# Mutations in a minibinder against a glycerol-3-phosphate responsive antiterminator

A leucine on a helix near the target's C-terminus lay at the centre of the binding site, with small nonpolar residues around it and charged ones at the rim. The target was the glycerol-3-phosphate responsive antiterminator from Eubacteriales, possibly a single domain of it. All structures and binding effects reported here were computed, and none was measured.

Target sequence: MPLNKKHLLDLLADGPVIASVKDEEGLTAALESNASVLFLLYGDLLDVGDLTRRAKAAGKAVFLHLDLVEGLAAREVTVDFIARSTAADGILSTKPQLIRRARELGLVTVQRFFLLDSMALRNIEKHLTQDDPDLIEVLPGLMPRVIRQLSDATGKPIIAGGLIDRKEDVVAALAAGAVAVSATRPDIWAM

Starting binder, 64 residues: RTPKNDRLIVQIIMKAKKLKRDGKFTKKEADEAIDRALDMMKNIKDDDDLEKALEELLDSLRRV

Backbone model:
Amino acid sequence: MPLNKKHLLDLLADGPVIASVKDEEGLTAALESNASVLFLLYGDLLDVGDLTRRAKAAGKAVFLHLDLVEGLAAREVTVDFIARSTAADGILSTKPQLIRRARELGLVTVQRFFLLDSMALRNIEKHLTQDDPDLIEVLPGLMPRVIRQLSDATGKPIIAGGLIDRKEDVVAALAAGAVAVSATRPDIWAM
Amino acid sequence: RTPKNDRLIVQIIMKAKKLKRDGKFTKKEADEAIDRALDMMKNIKDDDDLEKALEELLDSLRRV
Repeated sequence: MPLNKKHLLDLLADGPVIASVKDEEGLTAALESNASVLFLLYGDLLDVGDLTRRAKAAGKAVFLHLDLVEGLAAREVTVDFIARSTAADGILSTKPQLIRRARELGLVTVQRFFLLDSMALRNIEKHLTQDDPDLIEVLPGLMPRVIRQLSDATGKPIIAGGLIDRKEDVVAALAAGAVAVSATRPDIWAM
Repeated sequence: RTPKNDRLIVQIIMKAKKLKRDGKFTKKEADEAIDRALDMMKNIKDDDDLEKALEELLDSLRRV
């Protein structure tokens, strides 16, 4: 059964810490962890299929960060390659054209937004109307007030990402309204 | 704070949100449950007393 948004939200309700892995050592640890959802933040054209298949073999939902896969252009056909040639359940990207194509192909979509200032925050609503991702990830994740404001204003499920390295940060983000927290530290994955 | 108490607070937060998503809680009811759990973490200093309080709150949410 392909993963859909509803099934993802059910997984996150039972375990809201997403294991974000940036290298092979991190992937090995994530596959042995209780985390149900992985974000793959590395890879290249040659290995990305195998990385996703390893994650699926371990029973995980797996998302690829398309902006970071080496050897892939930021073009719509890249998403077609991912859908046909990997076991990814979904993708992360900052790029609207990749989000829109992934939606057309039935992949679960996470659009990433870096919130550097108040202008970036205002622009999120425009992007959500045009790109309609399934979820958004906001970076950095240590902004409980911003998370609350966006959750109330947009109605989109929010993943808090970036610089989450303390258990108090996880609790604050989830209490503020994030449906999940993305973290790269294995001790956080045990929450 | 203990690893078990960390997991309990997360479970309470996520259960309250699920009850809201399922239509069993209003936004206000979900927020009140979450605020109650956060207040317990702030005000109950003994880890065993905190664990008992968090477990009781989680159990009550599971019965809704």

The binder's first helix laid Val10, Ile13 and Met14 against that leucine, target Leu174, while Ile34 on its second helix met target Ala175. Each step was made on the current lead, initially the starting design, and compared with it.

## 1. Lys15 to Arg

Lys15 to Arg was predicted to preserve affinity. Neither side chain at this first-helix position touched the target steadily, and the exchange kept the positive charge. The current lead was retained.

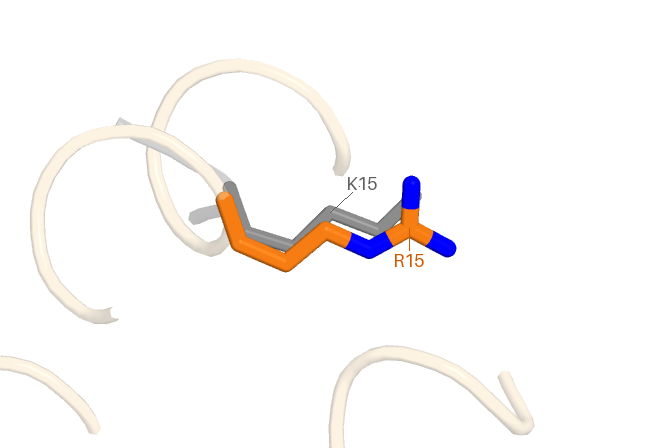
Lys15 to Arg, with the old side chain gray, the new one orange and no target residue (blue in these close-ups) near enough to draw. The close-ups each come from a single predicted structure, whose polar contacts are dashed; only those that persist from model to model count as bonds in the text.

## 2. Ile34 to Val

Ile34 to Val appeared inconsequential for predicted binding. Valine, shorter by one carbon, still rested on target Ala175. Elsewhere, binder Lys17 gained contact with target Gly177 and binder Lys18 formed a salt bridge with target Asp10, but the mutation was not carried forward.

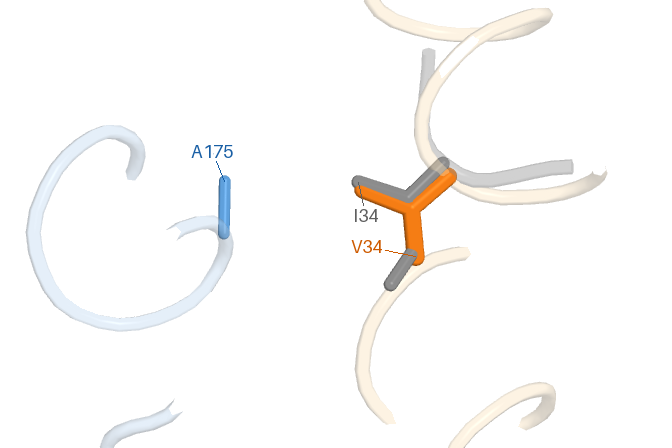
Ile34 to Val beside target Ala175.

## 3. Arg1 to Thr and Arg36 to Lys

According to the structural model, Arg1 to Thr with Arg36 to Lys increased binding. Arg1, in the binder's N-terminal loop, had no lasting target contact, whereas Thr1 hydrogen-bonded to target Lys167 through both backbone and side chain. A neutral hydroxyl plausibly suited that lysine better than another positive charge did. Position 36, on the second helix, stayed clear of the target, but neither mutation was tested alone. Both entered the current lead.

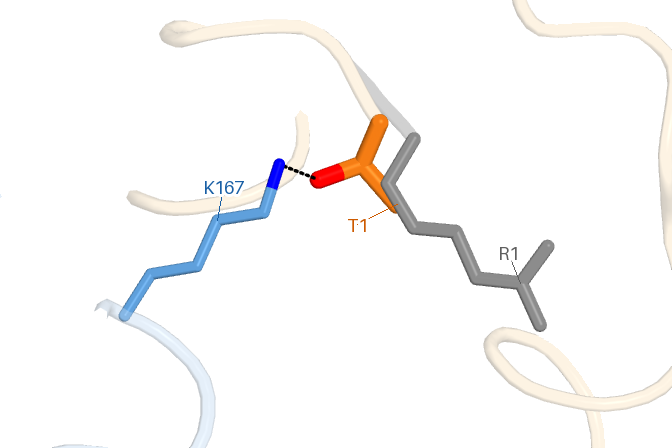
Arg1 to Thr beside target Lys167.

## 4. Lys17 to His

In the prediction, Lys17 to His boosted binding. The lysine, on the first helix, had hydrogen-bonded to the backbones of target Leu174 and Ala178. Histidine kept the Leu174 bond, gave up the other and lay against target Gly177, while the backbone bond from binder Thr1 to target Lys167 disappeared. A compact ring may have fitted the exposed backbone around the glycine better than a long, flexible chain. His17 joined the current lead.

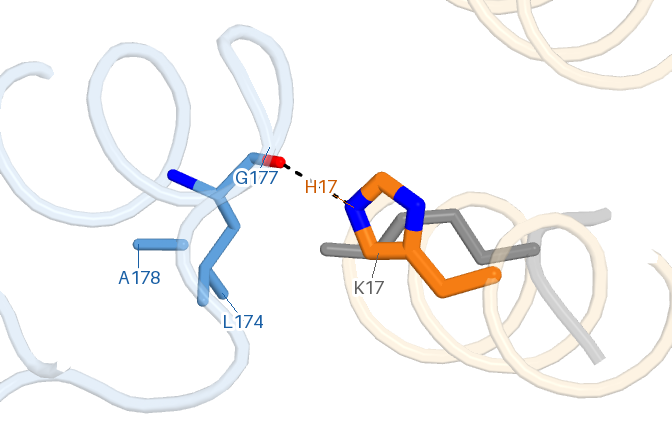
Lys17 to His with target Leu174, Gly177 and Ala178.

## 5. Met14 to Trp

With Met14 to Trp, computed binding stayed level. Methionine had sat against target Ala13, Pro16, Leu174 and Val179. Tryptophan lost Leu174, kept the others, reached target Leu9 and Leu12, and hydrogen-bonded to the Val179 backbone. Binder His17 also bonded to the backbone of target Ala175, and binder Lys20 paired with target Asp152. The patch apparently had room for a large ring without rewarding it, and Met14 remained.

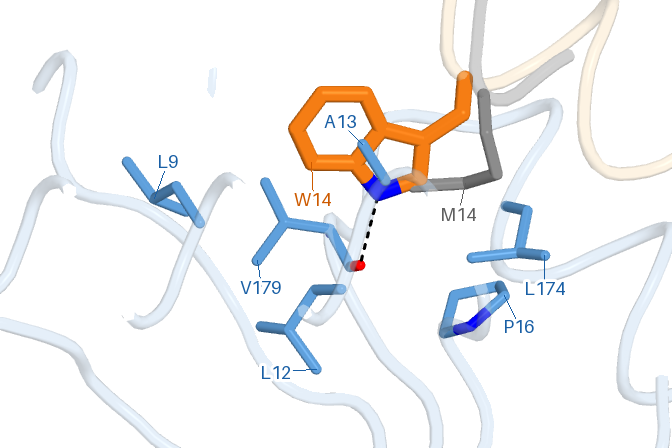
Met14 to Trp among target Leu9, Leu12, Ala13, Pro16, Leu174 and Val179.

## 6. Leu19 to Ala and Asp35 to Asn

The variant combining Leu19 to Ala and Asp35 to Asn was predicted to be affinity-preserving. It trimmed a nonpolar side chain on the first helix and removed a charge from the second, both at positions without persistent target contact. Neither mutation was kept.

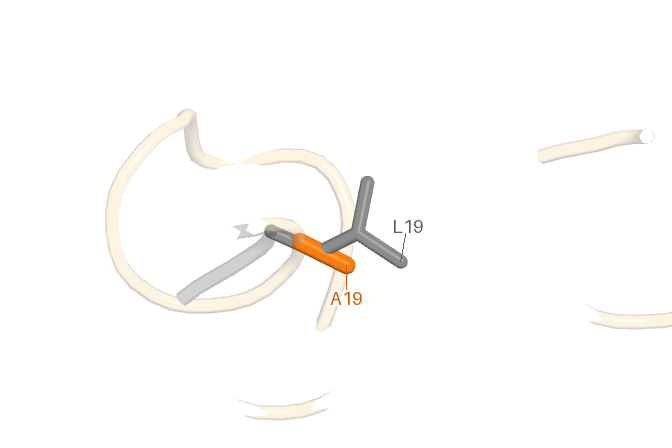
Leu19 to Ala, with no target residue near enough to draw.

## 7. Ile13 to Phe and Met14 to Phe

Ile13 to Phe with Met14 to Phe appeared severely detrimental to predicted binding. Ile13 had covered target Leu174 and Ala175, next to the patch held by Met14, but the variant could not be placed reliably on the target. Adjacent rigid rings may have crowded the centre of the interface. The earlier tolerance of Trp14 cast suspicion on Phe13, without isolating it. The pair was discarded.

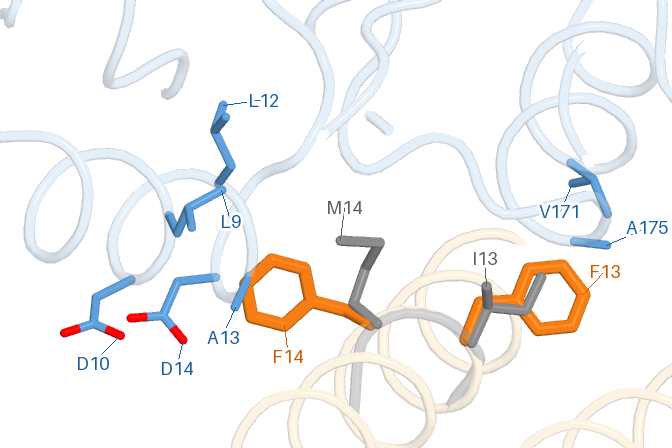
Ile13 to Phe and Met14 to Phe, laid onto the earlier design's pose, near target Leu9, Asp10, Leu12, Ala13, Asp14, Val171 and Ala175.

## 8. Arg7 to Gly and Leu38 to Phe

In the model, Arg7 to Gly with Leu38 to Phe sharply decreased binding. Glycine removed the first-helix contact with target Met191. On the second helix, Phe38 pressed on target Val171 and Ala175, which leucine had only grazed, and binder Ile34 lost its hold on Ala175. The ring may have displaced its neighbour, and glycine may have destabilized the helix. These effects could not be separated, and both mutations were dropped.

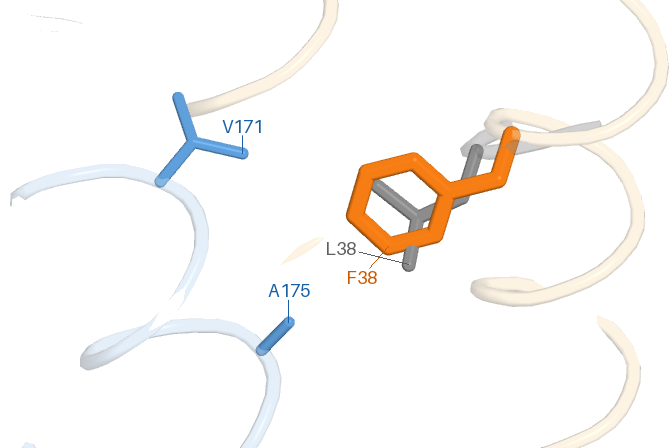
Leu38 to Phe beside target Val171 and Ala175.

## 9. Ile34 to Met

Ile34 to Met reduced expected binding. Methionine still met target Ala175, but binder Met14 lost contact with target Ala13. The longer, unbranched side chain may have shifted how the binder sat on the target. The current lead was unchanged.

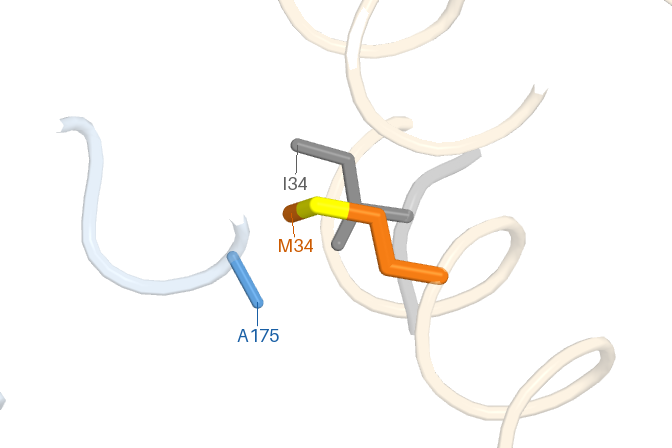
Ile34 to Met beside target Ala175.

## 10. Ile34 to Val

Given Ile34 to Val, predicted binding rose. Valine touched target Ala175 just as isoleucine had, so the contacts did not explain the gain. The same mutation had been neutral in step 2, before Thr1, His17 and Lys36 were present, so any advantage of the smaller side chain may have depended on that background. Val34 entered the current lead.

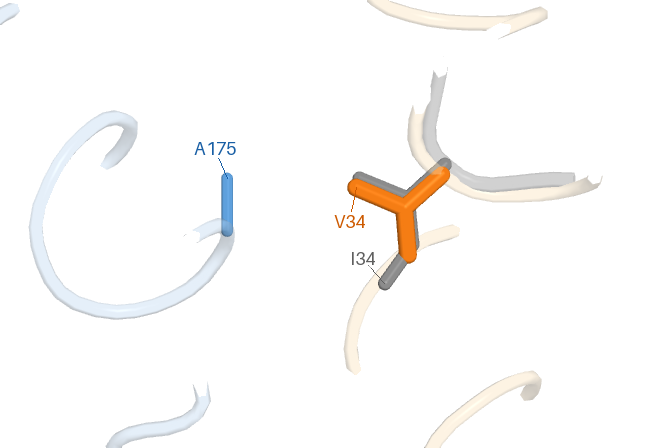
Ile34 to Val next to target Ala175.

## 11. Val10 to Ile

Val10 to Ile was classed by the prediction as affinity-preserving. Both branched side chains lay against target Pro16 and Leu174, suggesting that valine already covered this nonpolar spot adequately. Binder Thr1 regained its backbone bond to target Lys167, but the variant was not adopted.

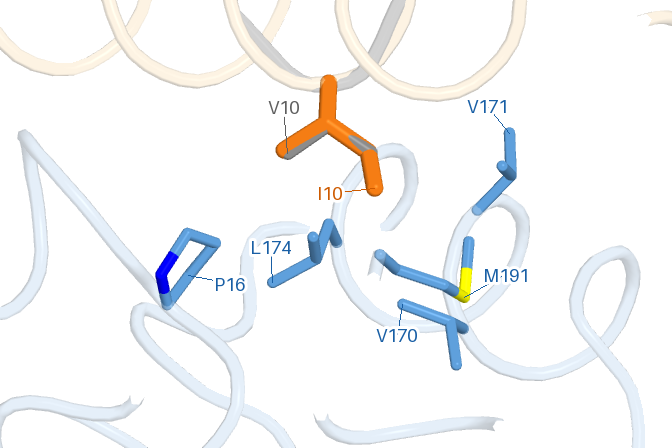
Val10 to Ile among target Pro16, Val170, Val171, Leu174 and Met191.

## 12. Thr2 to Ser

Thr2 to Ser seemed to make no difference to modelled binding. It removed a methyl group in the N-terminal loop, where neither residue engaged the target consistently. Thr2 was retained.

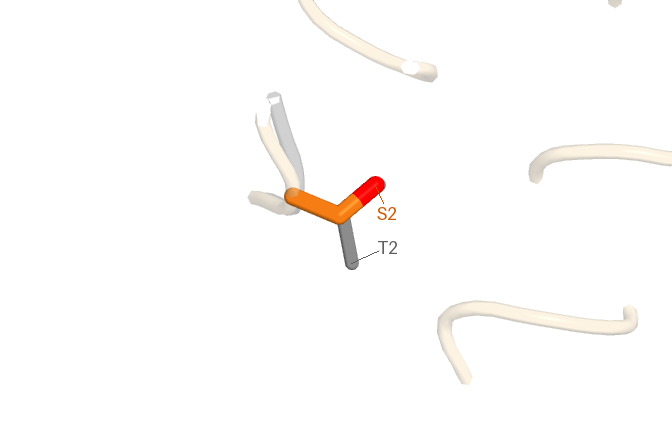
Thr2 to Ser, with no target residue close enough to show.

## 13. Val10 to Ile and Ile12 to Ser

According to the model, Val10 to Ile with Ile12 to Ser left binding essentially unaffected. Ile10 added target Met191 to its contacts with Pro16 and Leu174, while neighbouring position 12 stayed off the target. Binder Leu38 settled on target Ala175, and the backbone bond from binder Thr1 to target Lys167 reappeared. As in step 5, extra contacts brought no computed benefit, and the current lead stood.

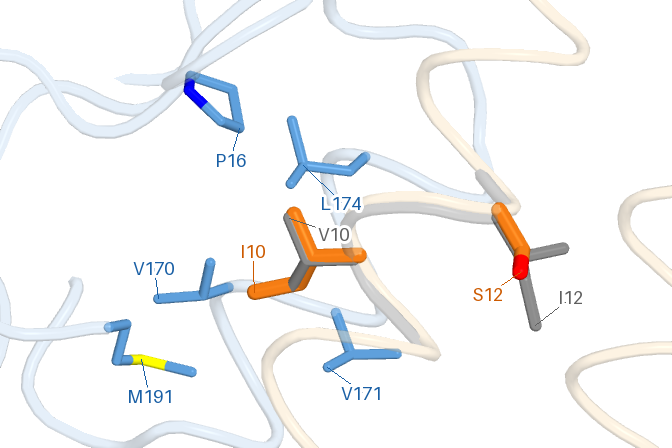
Val10 to Ile and Ile12 to Ser, with target Pro16, Val170, Val171, Leu174 and Met191.

## 14. Lys52 to Ala

Lys52 to Ala left predicted binding much as it was. This third-helix position had no stable target contact with either residue, which probably made its charge dispensable. Binder Thr1 again bonded through its backbone to target Lys167. The mutation was not kept.

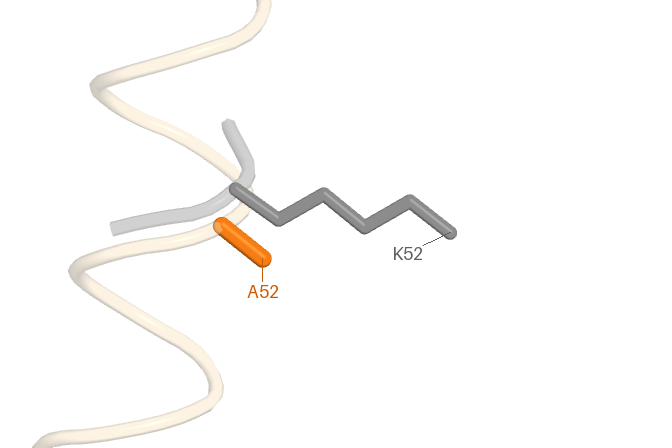
Lys52 to Ala, with no target residue near enough to draw.

## 15. Arg21 to Leu and Asp31 to Trp

With Arg21 to Leu and Asp31 to Trp, computed binding dropped steeply. Arg21, on the first helix, had rested on target Leu9 and formed a salt bridge with target Asp10, and leucine did neither. On the second helix, Trp31 reached target Arg148 where aspartate had made no steady contact, and binder His17 touched target Gly177. Loss of the salt bridge was a plausible cause, although the bulky tryptophan could also have contributed. Neither mutation was carried forward.

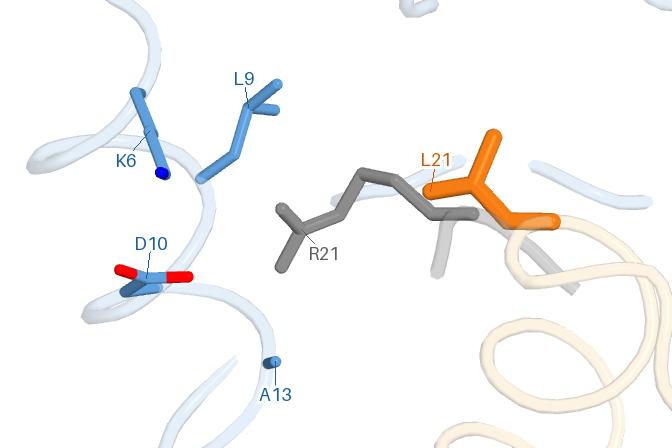
Arg21 to Leu with target Lys6, Leu9, Asp10 and Ala13.

## Final design and requirements of the site

The best design came from step 10 and carried Thr1, His17, Val34 and Lys36. It was predicted to bind far better than the starting design, with a confidently modelled interface.

Final sequence: TTPKNDRLIVQIIMKAHKLKRDGKFTKKEADEAVDKALDMMKNIKDDDDLEKALEELLDSLRRV

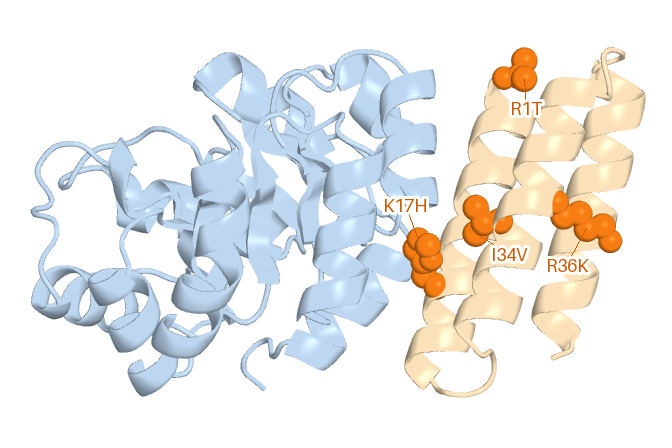
The final complex, with the target pale blue, the binder pale orange and side chains that differ from the start as orange spheres.

The predictions favored an aliphatic core, with binder Ile9 on target Val171 and binder Val10, Ile13 and Met14 around target Leu174. Position 10 also accepted isoleucine, and position 14 tryptophan, without gain. Histidine was preferred to lysine at position 17, where it bonded to the backbone of target Leu174. At position 34, facing target Ala175, branched side chains did best: valine matched or beat isoleucine, and methionine fell short of it.

At the rim, the final model paired binder Asp6 with target Lys167, binder Lys18 and Arg21 with target Asp10, and binder Lys27 with target Asp152, while binder Arg7 rested on target Met191. Thr1 arrived in a favorable pair, but its bonds were absent from the final interface. The predictions argued against phenylalanines at both 13 and 14, Gly7 with Phe38, and Leu21 with Trp31. Each of these pairs put an aromatic ring into the interface while replacing a residue that already touched the target.